# Antibody Fv variants against Streptomyces BenC

Target, BenC protein: MSTLSVEKLLEIMRATQGESADTSGLTEDVLDKPFTDLNVDSLAVLEVVTQIQDEFKLRIPDSAMEGMETPRQVLDYVNERLEEAA

Starting Fv, numbered sequentially along each chain: VH: EVQLLESGGGLVQPGGSLRLSCAASGFTFSNSDISWVRQAPGKGLEWVSSIESDGRDIYYADSVKGRFTISRDNSKNTLYLQMNSLRAEDTAVYYCARWDAENQGSTSELDVWGQGTTVTVSS VL: QAVLTQPASLSASPGASASLTCTLRSGIRVNNKFIYWYQQKPGSPPQYLLRYFADRYKQQGSGVPSRFSGSKDASANAGILLISGLQSEDEADYYCMITHKGGRVFGGGTKLTVL

Predicted structure:
């Protein structure tokens, strides 16, 4: 079963920003920082989650967004679900 | 055709118990999260309880915690609500409702509803 | 303090538009919520209409006419259901819903009268 890597999550986060956005600060050092501190708003987080659902064929309910305040929380939620689908 | 059919409603005295059932057909029940929602006469909708597809995560409204127990039997495509210590304010039509599990990447909350079963709690 | 507040009633003429509001309580921001809308006619169960997060992230229920649409008013902290080209069949009760703390919360409902 595939897992969501830190590198892949960061790639998705960078890809969901606009072309002119500065994404140089989106490194593994920020995994525990709130999205609000990273200038990643609710729409951008939803876009990340939607891309993950499409790439990993994973169902992520709308309510799961409530617990996704940091990139690590997204990573943990997704990987827990991928392990359960195994 | 996707269908949800509630049963088990009736007249019961305060402090009594009832068990509601919701029979599902026309979809993969084991992939769906299911909820109970109730509506008192002349009132609005009130969410009661939800259970995830595998039974792992269960949620209750504060008004029913400790009195109601939601469960599911995926082998029988059936959802249950055990209602204990019933009160007059539990009088309502009880609906079961499904998330659209077949809509990967875009889940619709409570997109299919049953016809409801009536619970009347009266002395 | 209710989590979701809807006006109890609203009236509008056939052919006009109705704008139904669903206001979230202070401390819950509309910006990060899907707002779900349901229609209920007398004697029938509710029917799902649509959900809205943003223009790029919305879903119309199966068979729901495009004259029903969702939006948000962030300054009012509210979700909005817009019904354009009102028809007599749109006369119904309308409920909003959000997910909150693992549960679901409905608004009190708005009775829409078309006359």
């Amino acid at each position: 079963m595939s897992t969501l890597s830190v590198e892949k999550l960061l790639e998705i986060m960078r890809a969901t920003q606009g072309e002119s956005a500065d994404t140089s600060g989106l490194t593994e050092d920020v995994l525990d920082k709130p999205f609000t501190d990273l200038n990643v708003d609710s729409l951008a987080v939803l876009e990340v989650v939607t891309q993950i659902q499409d790439e990993f064929k994973l169902r992520i309910p709308d309510s799961a967004m409530e617990g996704m305040e940091t990139p690590r929380q997204v990573l943990d939620y997704v990987n827990e679900r991928l392990e359960e689908a195994a | 055709e996707v269908q949800l059919l509630e049963s088990g409603g009736g007249l019961v005295q305060p402090g009594g118990s009832l068990r509601l059932s919701c029979a599902a057909s026309g979809f993969t029940f084991s992939n769906s999260d299911i909820s109970w929602v109730r509506q008192a006469p002349g009132k609005g909708l009130e969410w009661v309880s939800s259970i995830e597809s595998d039974g792992r995560d269960i949620y209750y409204a504060d008004s029913v915690k400790g009195r109601f127990t939601i469960s599911r039997d995926n082998s029988k495509n059936t959802l249950y609500l055990q209602m204990n210590s019933l009160r007059a304010e539990d009088t309502a039509v009880y609906y079961c409702a499904r998330w659209d599990a077949e809509n990967q990447g875009s889940t619709s909350e409570l997109d299919v509803w049953g016809q409801g079963t009536t619970v009347t709690v009266s002395s | 303090q209710a989590v979701l507040t809807q006006p109890a009633s609203l009236s509008a003429s056939p052919g006009a538009s109705a704008s139904l509001t669903c206001t979230l309580r202070s401390g819950i921001r509309v910006n990060n919520k899907f707002i779900y809308w349901y229609q209920q006619k007398p004697g029938s169960p509710p029917q799902y209409l649509l959900r809205y997060f943003a223009d790029r992230y919305k879903q119309q229920g199966s068979g729901v006419p495009s004259r029903f649409s969702g939006s948000k008013d962030a300054s009012a902290n509210a979700g909005i259901l817009l019904i354009s080209g009102l028809q007599s069949e749109d006369e119904a009760d309308y409920y909003c819903m959000i997910t909150h703390k693992g549960g679901r919360v409905f608004g009190g409902g708005t009775k829409l009268t078309v006359l």

All structures here are computed, and every binding outcome is a prediction from a modelled interface, not a measurement.

## Mutant 1

Light-chain F34Y and F53S make predicted binding far weaker than in the starting design, which remains the parent. In the parent, F34 rests against target L46 and D62, and F53 covers target S42, L43 and L46. The mutant cannot be placed reliably. Serine probably uncovers the leucines, and tyrosine's hydroxyl may fit poorly, but neither effect is isolated.

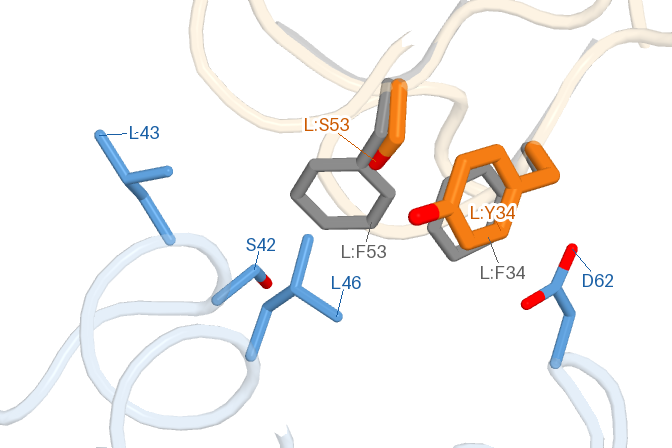
Light-chain F34Y and F53S overlaid on the parent's pose, with old side chains gray, new ones orange and target S42, L43, L46 and D62 blue. These views use one predicted model apiece and draw its polar contacts as dashes; some don't hold up in repeat predictions, and the text doesn't count them.

## Mutant 2

With light-chain T99R, the modelled interaction gets far weaker. This CDR-L3 threonine sits against target S63 and hydrogen-bonds to target E66. Although arginine could complement the nearby acids, no dependable pose emerges, suggesting that it is too large here.

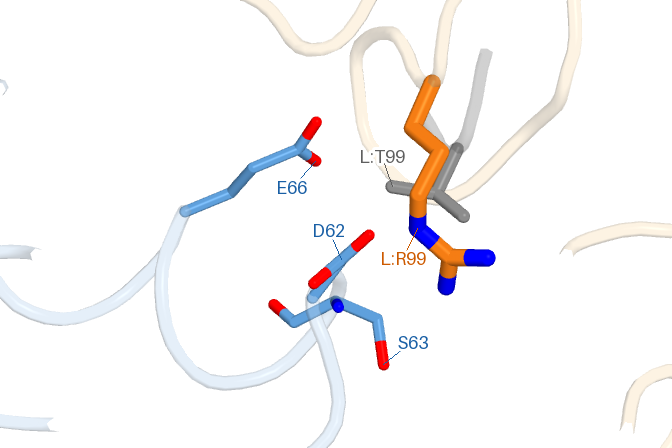
Light-chain T99R beside target D62, S63 and E66.

## Mutant 3

Heavy-chain D57R gives stronger predicted binding. The CDR-H2 aspartate has no lasting contact, whereas arginine forms salt bridges with target E80 and E84 and lies against target R81. Pairing with the acids apparently outweighs that neighbouring positive charge. Heavy-chain N31 also gains a backbone hydrogen bond to target R59. This mutant becomes the parent.

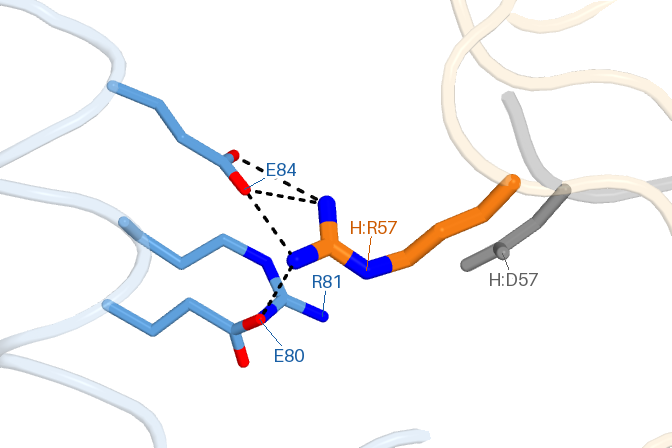
Heavy-chain D57R with target E80, R81 and E84.

## Mutant 4

Predicted binding is far weaker with light-chain N32Q and F53W. Position 32 in CDR-L1 only grazes target S42 either way. In CDR-L2, tryptophan keeps contact with target S42 and L46 but loses L43. The larger ring may fit this patch poorly, though N32Q could contribute.

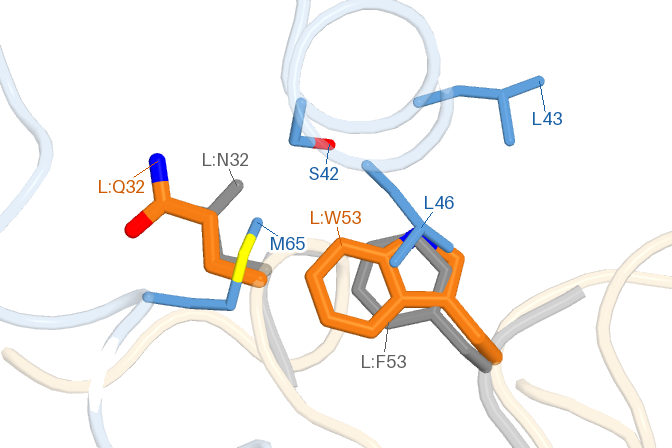
Light-chain N32Q and F53W near target S42, L43, L46 and M65.

## Mutant 5

Heavy-chain G105K with light-chain T99P leaves predicted binding about the same. The lysine merely brushes target R59. Proline fits against target D62 and S63, but hydrogen bonds from light-chain positions 99, 100 and 101 to target E66 disappear. Gains elsewhere, including a salt bridge from heavy-chain E52 to target R81, may compensate. Neither edit is kept.

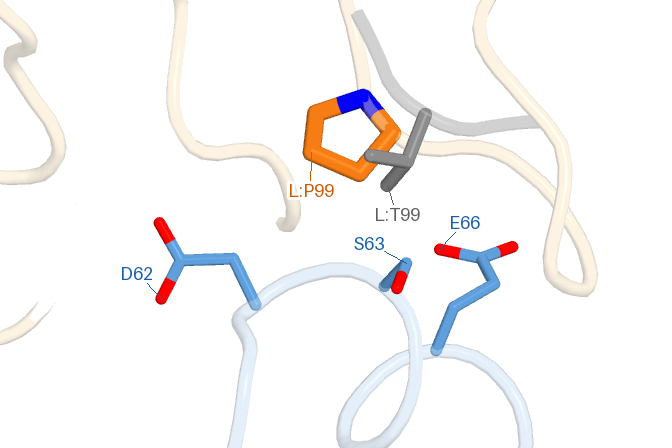
Light-chain T99P with target D62, S63 and E66.

## Mutant 6

After heavy-chain T107G and light-chain Y57F, the modelled interaction is essentially unchanged. Phenylalanine preserves tyrosine's contacts with target L43, L46, E47 and T50, so the hydroxyl seems dispensable. Target D62 loses its bonds to heavy-chain T107 and light-chain R51 but gains a hydrogen bond from heavy-chain S106. The parent stays.

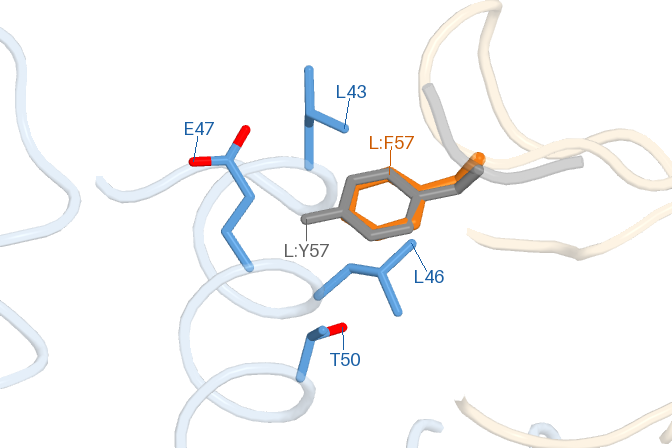
Light-chain Y57F beside target L43, L46, E47 and T50.

## Mutant 7

Heavy-chain Q104L makes little difference to predicted binding and is set aside. The CDR-H3 glutamine has no regular partner, while leucine meets target L46, V49, I60 and D62, and its backbone hydrogen-bonds to target Q53. Light-chain N31 loses its backbone bond to target S42. The contacts do not readily explain why the added packing brings no gain.

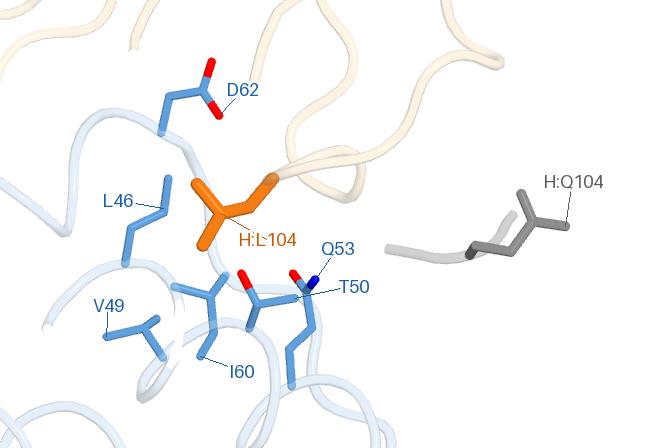
Heavy-chain Q104L, with the parent overlaid on the new pose, near target L46, V49, Q53, I60 and D62.

## Mutant 8

Light-chain R56L and G102V weaken predicted binding. Leucine cannot keep arginine's salt bridge from CDR-L2 to target E47. In CDR-L3, positions 102 and 100 lose their backbone hydrogen bonds to target E66, perhaps because valine restricts the loop's shape. Either edit could be responsible.

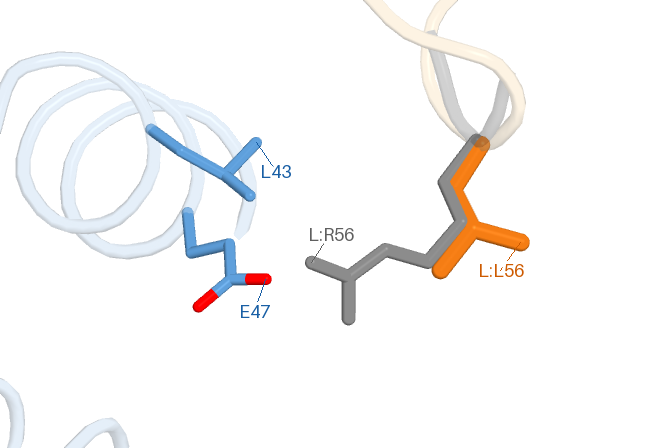
Light-chain R56L with target L43 and E47.

## Mutant 9

The modelled interaction gets stronger with heavy-chain S106M and S108D. Neither CDR-H3 serine engages the target consistently. Methionine spreads across target L46, V49, I60, P61, D62 and M65, a largely hydrophobic surface. Aspartate hydrogen-bonds to the backbone of target D62 and S63, despite D62's like charge. Light-chain R51 loses its salt bridge to that acid, while light-chain T99 gains a hydrogen bond to it. Both edits enter the parent.

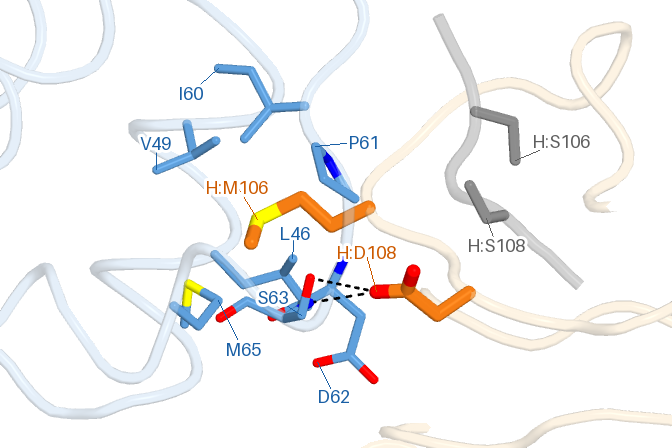
Heavy-chain S106M and S108D, with the previous parent overlaid on the new pose, near target L46, V49, I60, D62 and S63.

## Mutant 10

Heavy-chain M106S and T107G leave predicted binding roughly level, and the parent stays. Methionine's hydrophobic contacts go, as does T107's backbone bond to target R59. Serine instead bonds backbone to backbone with target D62, and light-chain T99 and H100 regain hydrogen bonds to target E66. This hints that heavy-chain D108 can sustain the previous gain, though T107G clouds the comparison.

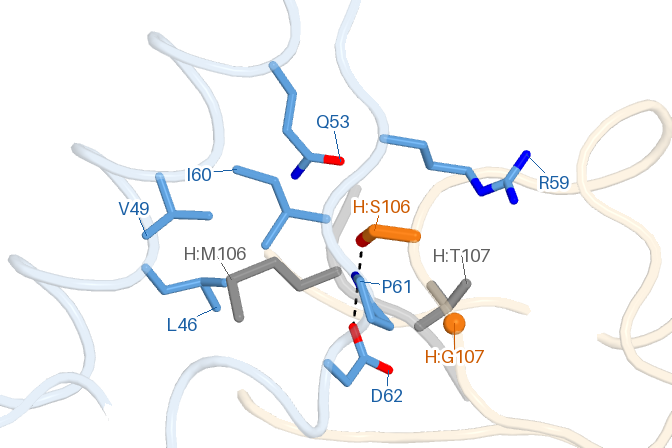
Heavy-chain M106S and T107G near target L46, V49, R59, I60 and D62.

## Mutant 11

With heavy-chain W99D and light-chain K33Y, predicted binding is weaker. Aspartate replaces tryptophan's packing against target R59 with a salt bridge. Tyrosine trades lysine's salt bridge to target E66 for a hydrogen bond and packing. Losing that CDR-L1 charge pair may be costly, as may burying an acid in CDR-H3.

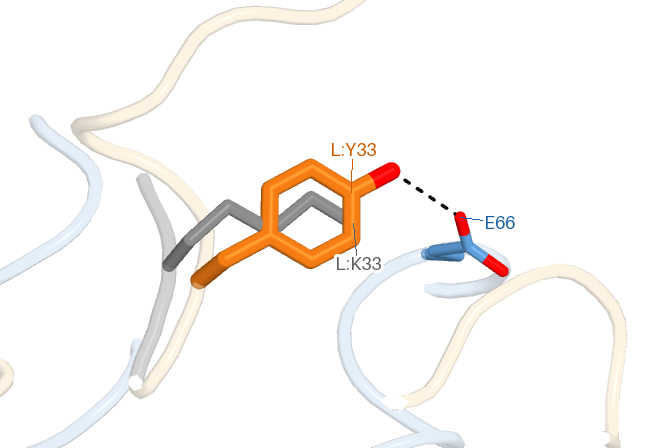
Light-chain K33Y beside target E66.

## Mutant 12

Heavy-chain G105A and T107G have no clear effect on the modelled interaction and are not kept. Position 105 stays at the fringe of the interface. Glycine at 107 gives up the backbone hydrogen bond to target R59, which therefore appears to matter little.

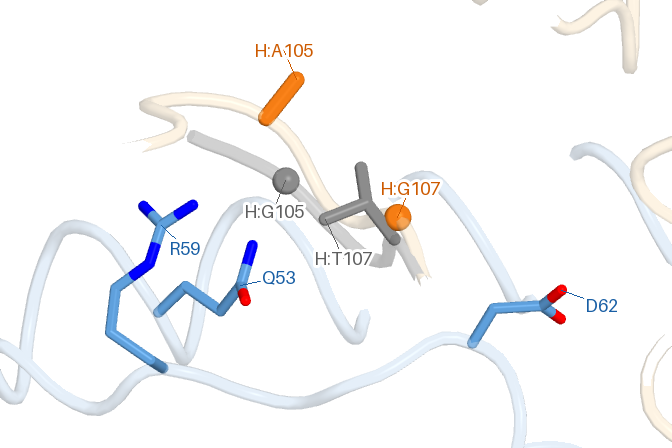
Heavy-chain G105A and T107G with target Q53, R59 and D62.

## Mutant 13

Combining heavy-chain R57Y with light-chain Y36P makes predicted binding far weaker. Tyrosine hydrogen-bonds to target E84 but forfeits arginine's salt bridges. Proline removes Y36's hydrogen bond and packing at target D62, and may distort the backbone. Heavy-chain D108 also loses its bond to that residue's backbone. With both regions disturbed, the cost cannot be apportioned.

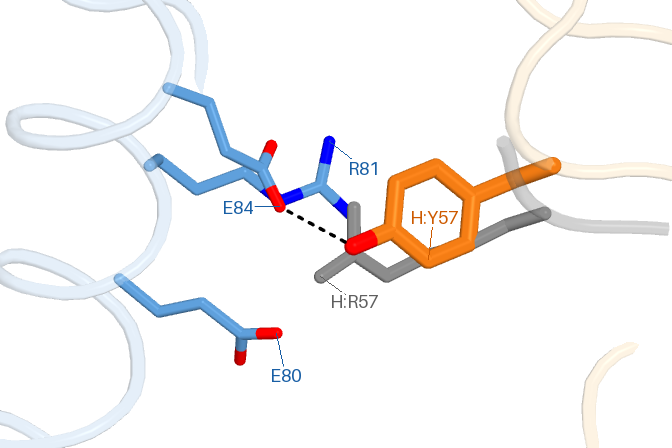
Heavy-chain R57Y near target E80, R81 and E84.

## Mutant 14

Predicted binding is stronger with heavy-chain W99T and Q104L, and both join the parent. Threonine largely withdraws from target R59, while leucine settles against it and makes a backbone hydrogen bond to target Q53. Heavy-chain M106 loses contact with target P61 and D62. Since Q104L alone is neutral in mutant 7, the gain may reflect W99T, the pairing or the intervening CDR-H3 edits.

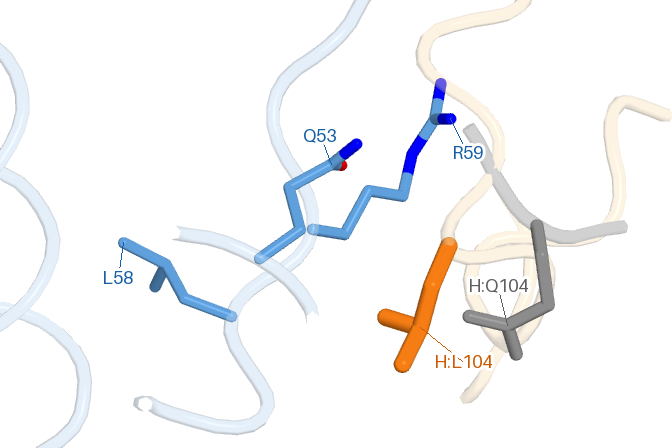
Heavy-chain Q104L beside target Q53, L58 and R59.

## Mutant 15

Heavy-chain R57D and light-chain T99H greatly weaken the modelled interaction. Aspartate abandons target E80 and E84 and replaces heavy-chain E52 as the partner of target R81. Histidine still touches target S63 but loses threonine's hydrogen bond to target D62. Mutants 2 and 3 suggest that both edits contribute.

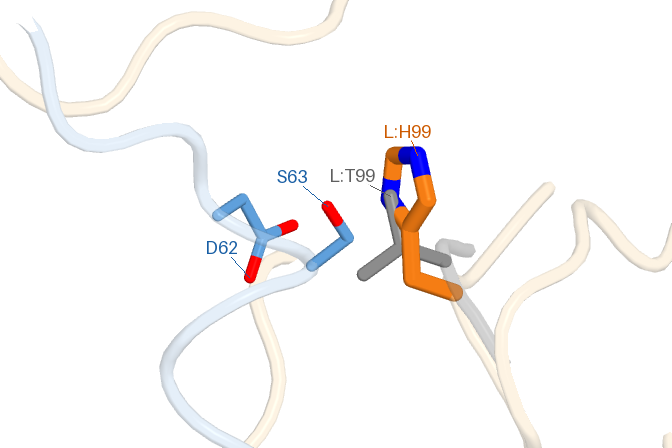
Light-chain T99H with target D62 and S63.

## Mutant 16

Predicted binding holds steady with heavy-chain N103W and light-chain R56K. Tryptophan, like asparagine, only skims target R59. Lysine preserves the salt bridge to target E47, so either positive side chain seems adequate. The parent stays.

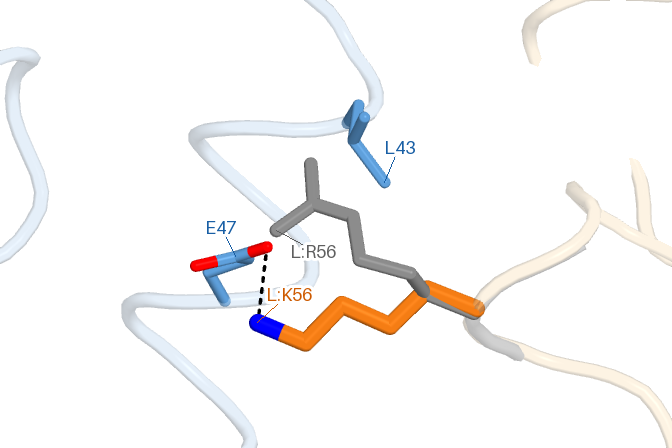
Light-chain R56K near target L43 and E47.

## Mutant 17

Heavy-chain G105A and T107D leave the modelled interaction much as it is. Alanine remains peripheral, and aspartate keeps threonine's hydrogen bond to target R59, which runs through the binder's backbone. Added contacts, such as heavy-chain L104 against target L58, bring no clear benefit. Neither edit is kept.

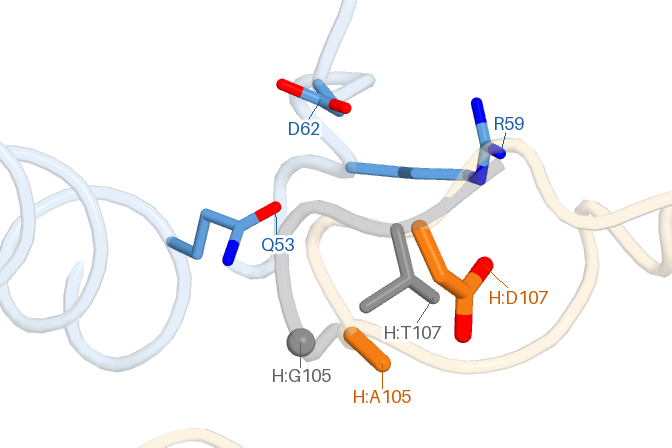
Heavy-chain G105A and T107D beside target Q53, R59 and D62.

## What the predictions favor

The best design is mutant 14, with far stronger predicted binding than the start. It carries heavy-chain D57R, W99T, Q104L, S106M and S108D with the starting light chain.

Final Fv: VH: EVQLLESGGGLVQPGGSLRLSCAASGFTFSNSDISWVRQAPGKGLEWVSSIESDGRRIYYADSVKGRFTISRDNSKNTLYLQMNSLRAEDTAVYYCARTDAENLGMTDELDVWGQGTTVTVSS VL: QAVLTQPASLSASPGASASLTCTLRSGIRVNNKFIYWYQQKPGSPPQYLLRYFADRYKQQGSGVPSRFSGSKDASANAGILLISGLQSEDEADYYCMITHKGGRVFGGGTKLTVL

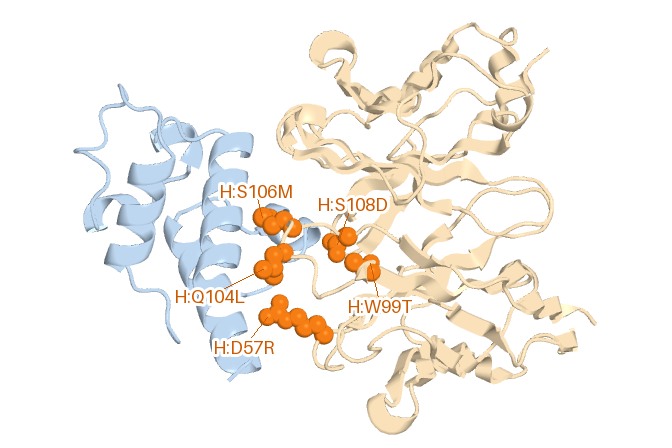
The final complex, with BenC pale blue, the Fv pale orange and side chains that differ from the start as orange spheres.

The predictions favor arginine at heavy-chain 57, facing target E80 and E84; this is the only gain traced to a single edit. In CDR-H3 they favor aspartate at 108 against the backbone of target D62 and S63, and threonine at 99 together with leucine at 104 near target R59. Heavy-chain M106 covers hydrophobic surface but appears replaceable, and heavy-chain 103, 105 and 107 tolerate the edits tried.

On the light chain, the predictions favor keeping phenylalanines at 34 and 53 and an aromatic ring at 57 around the target's L43 and L46 patch. They also favor positive side chains at light-chain 33 and 56 for target E66 and E47, light-chain Y36 for target D62, and a compact residue at light-chain 99.

The changes to avoid, inferred mostly from paired edits, are bulk at light-chain 99, a much smaller or larger residue at light-chain 53, proline at light-chain 36, and loss of the positive charges facing the target's glutamates.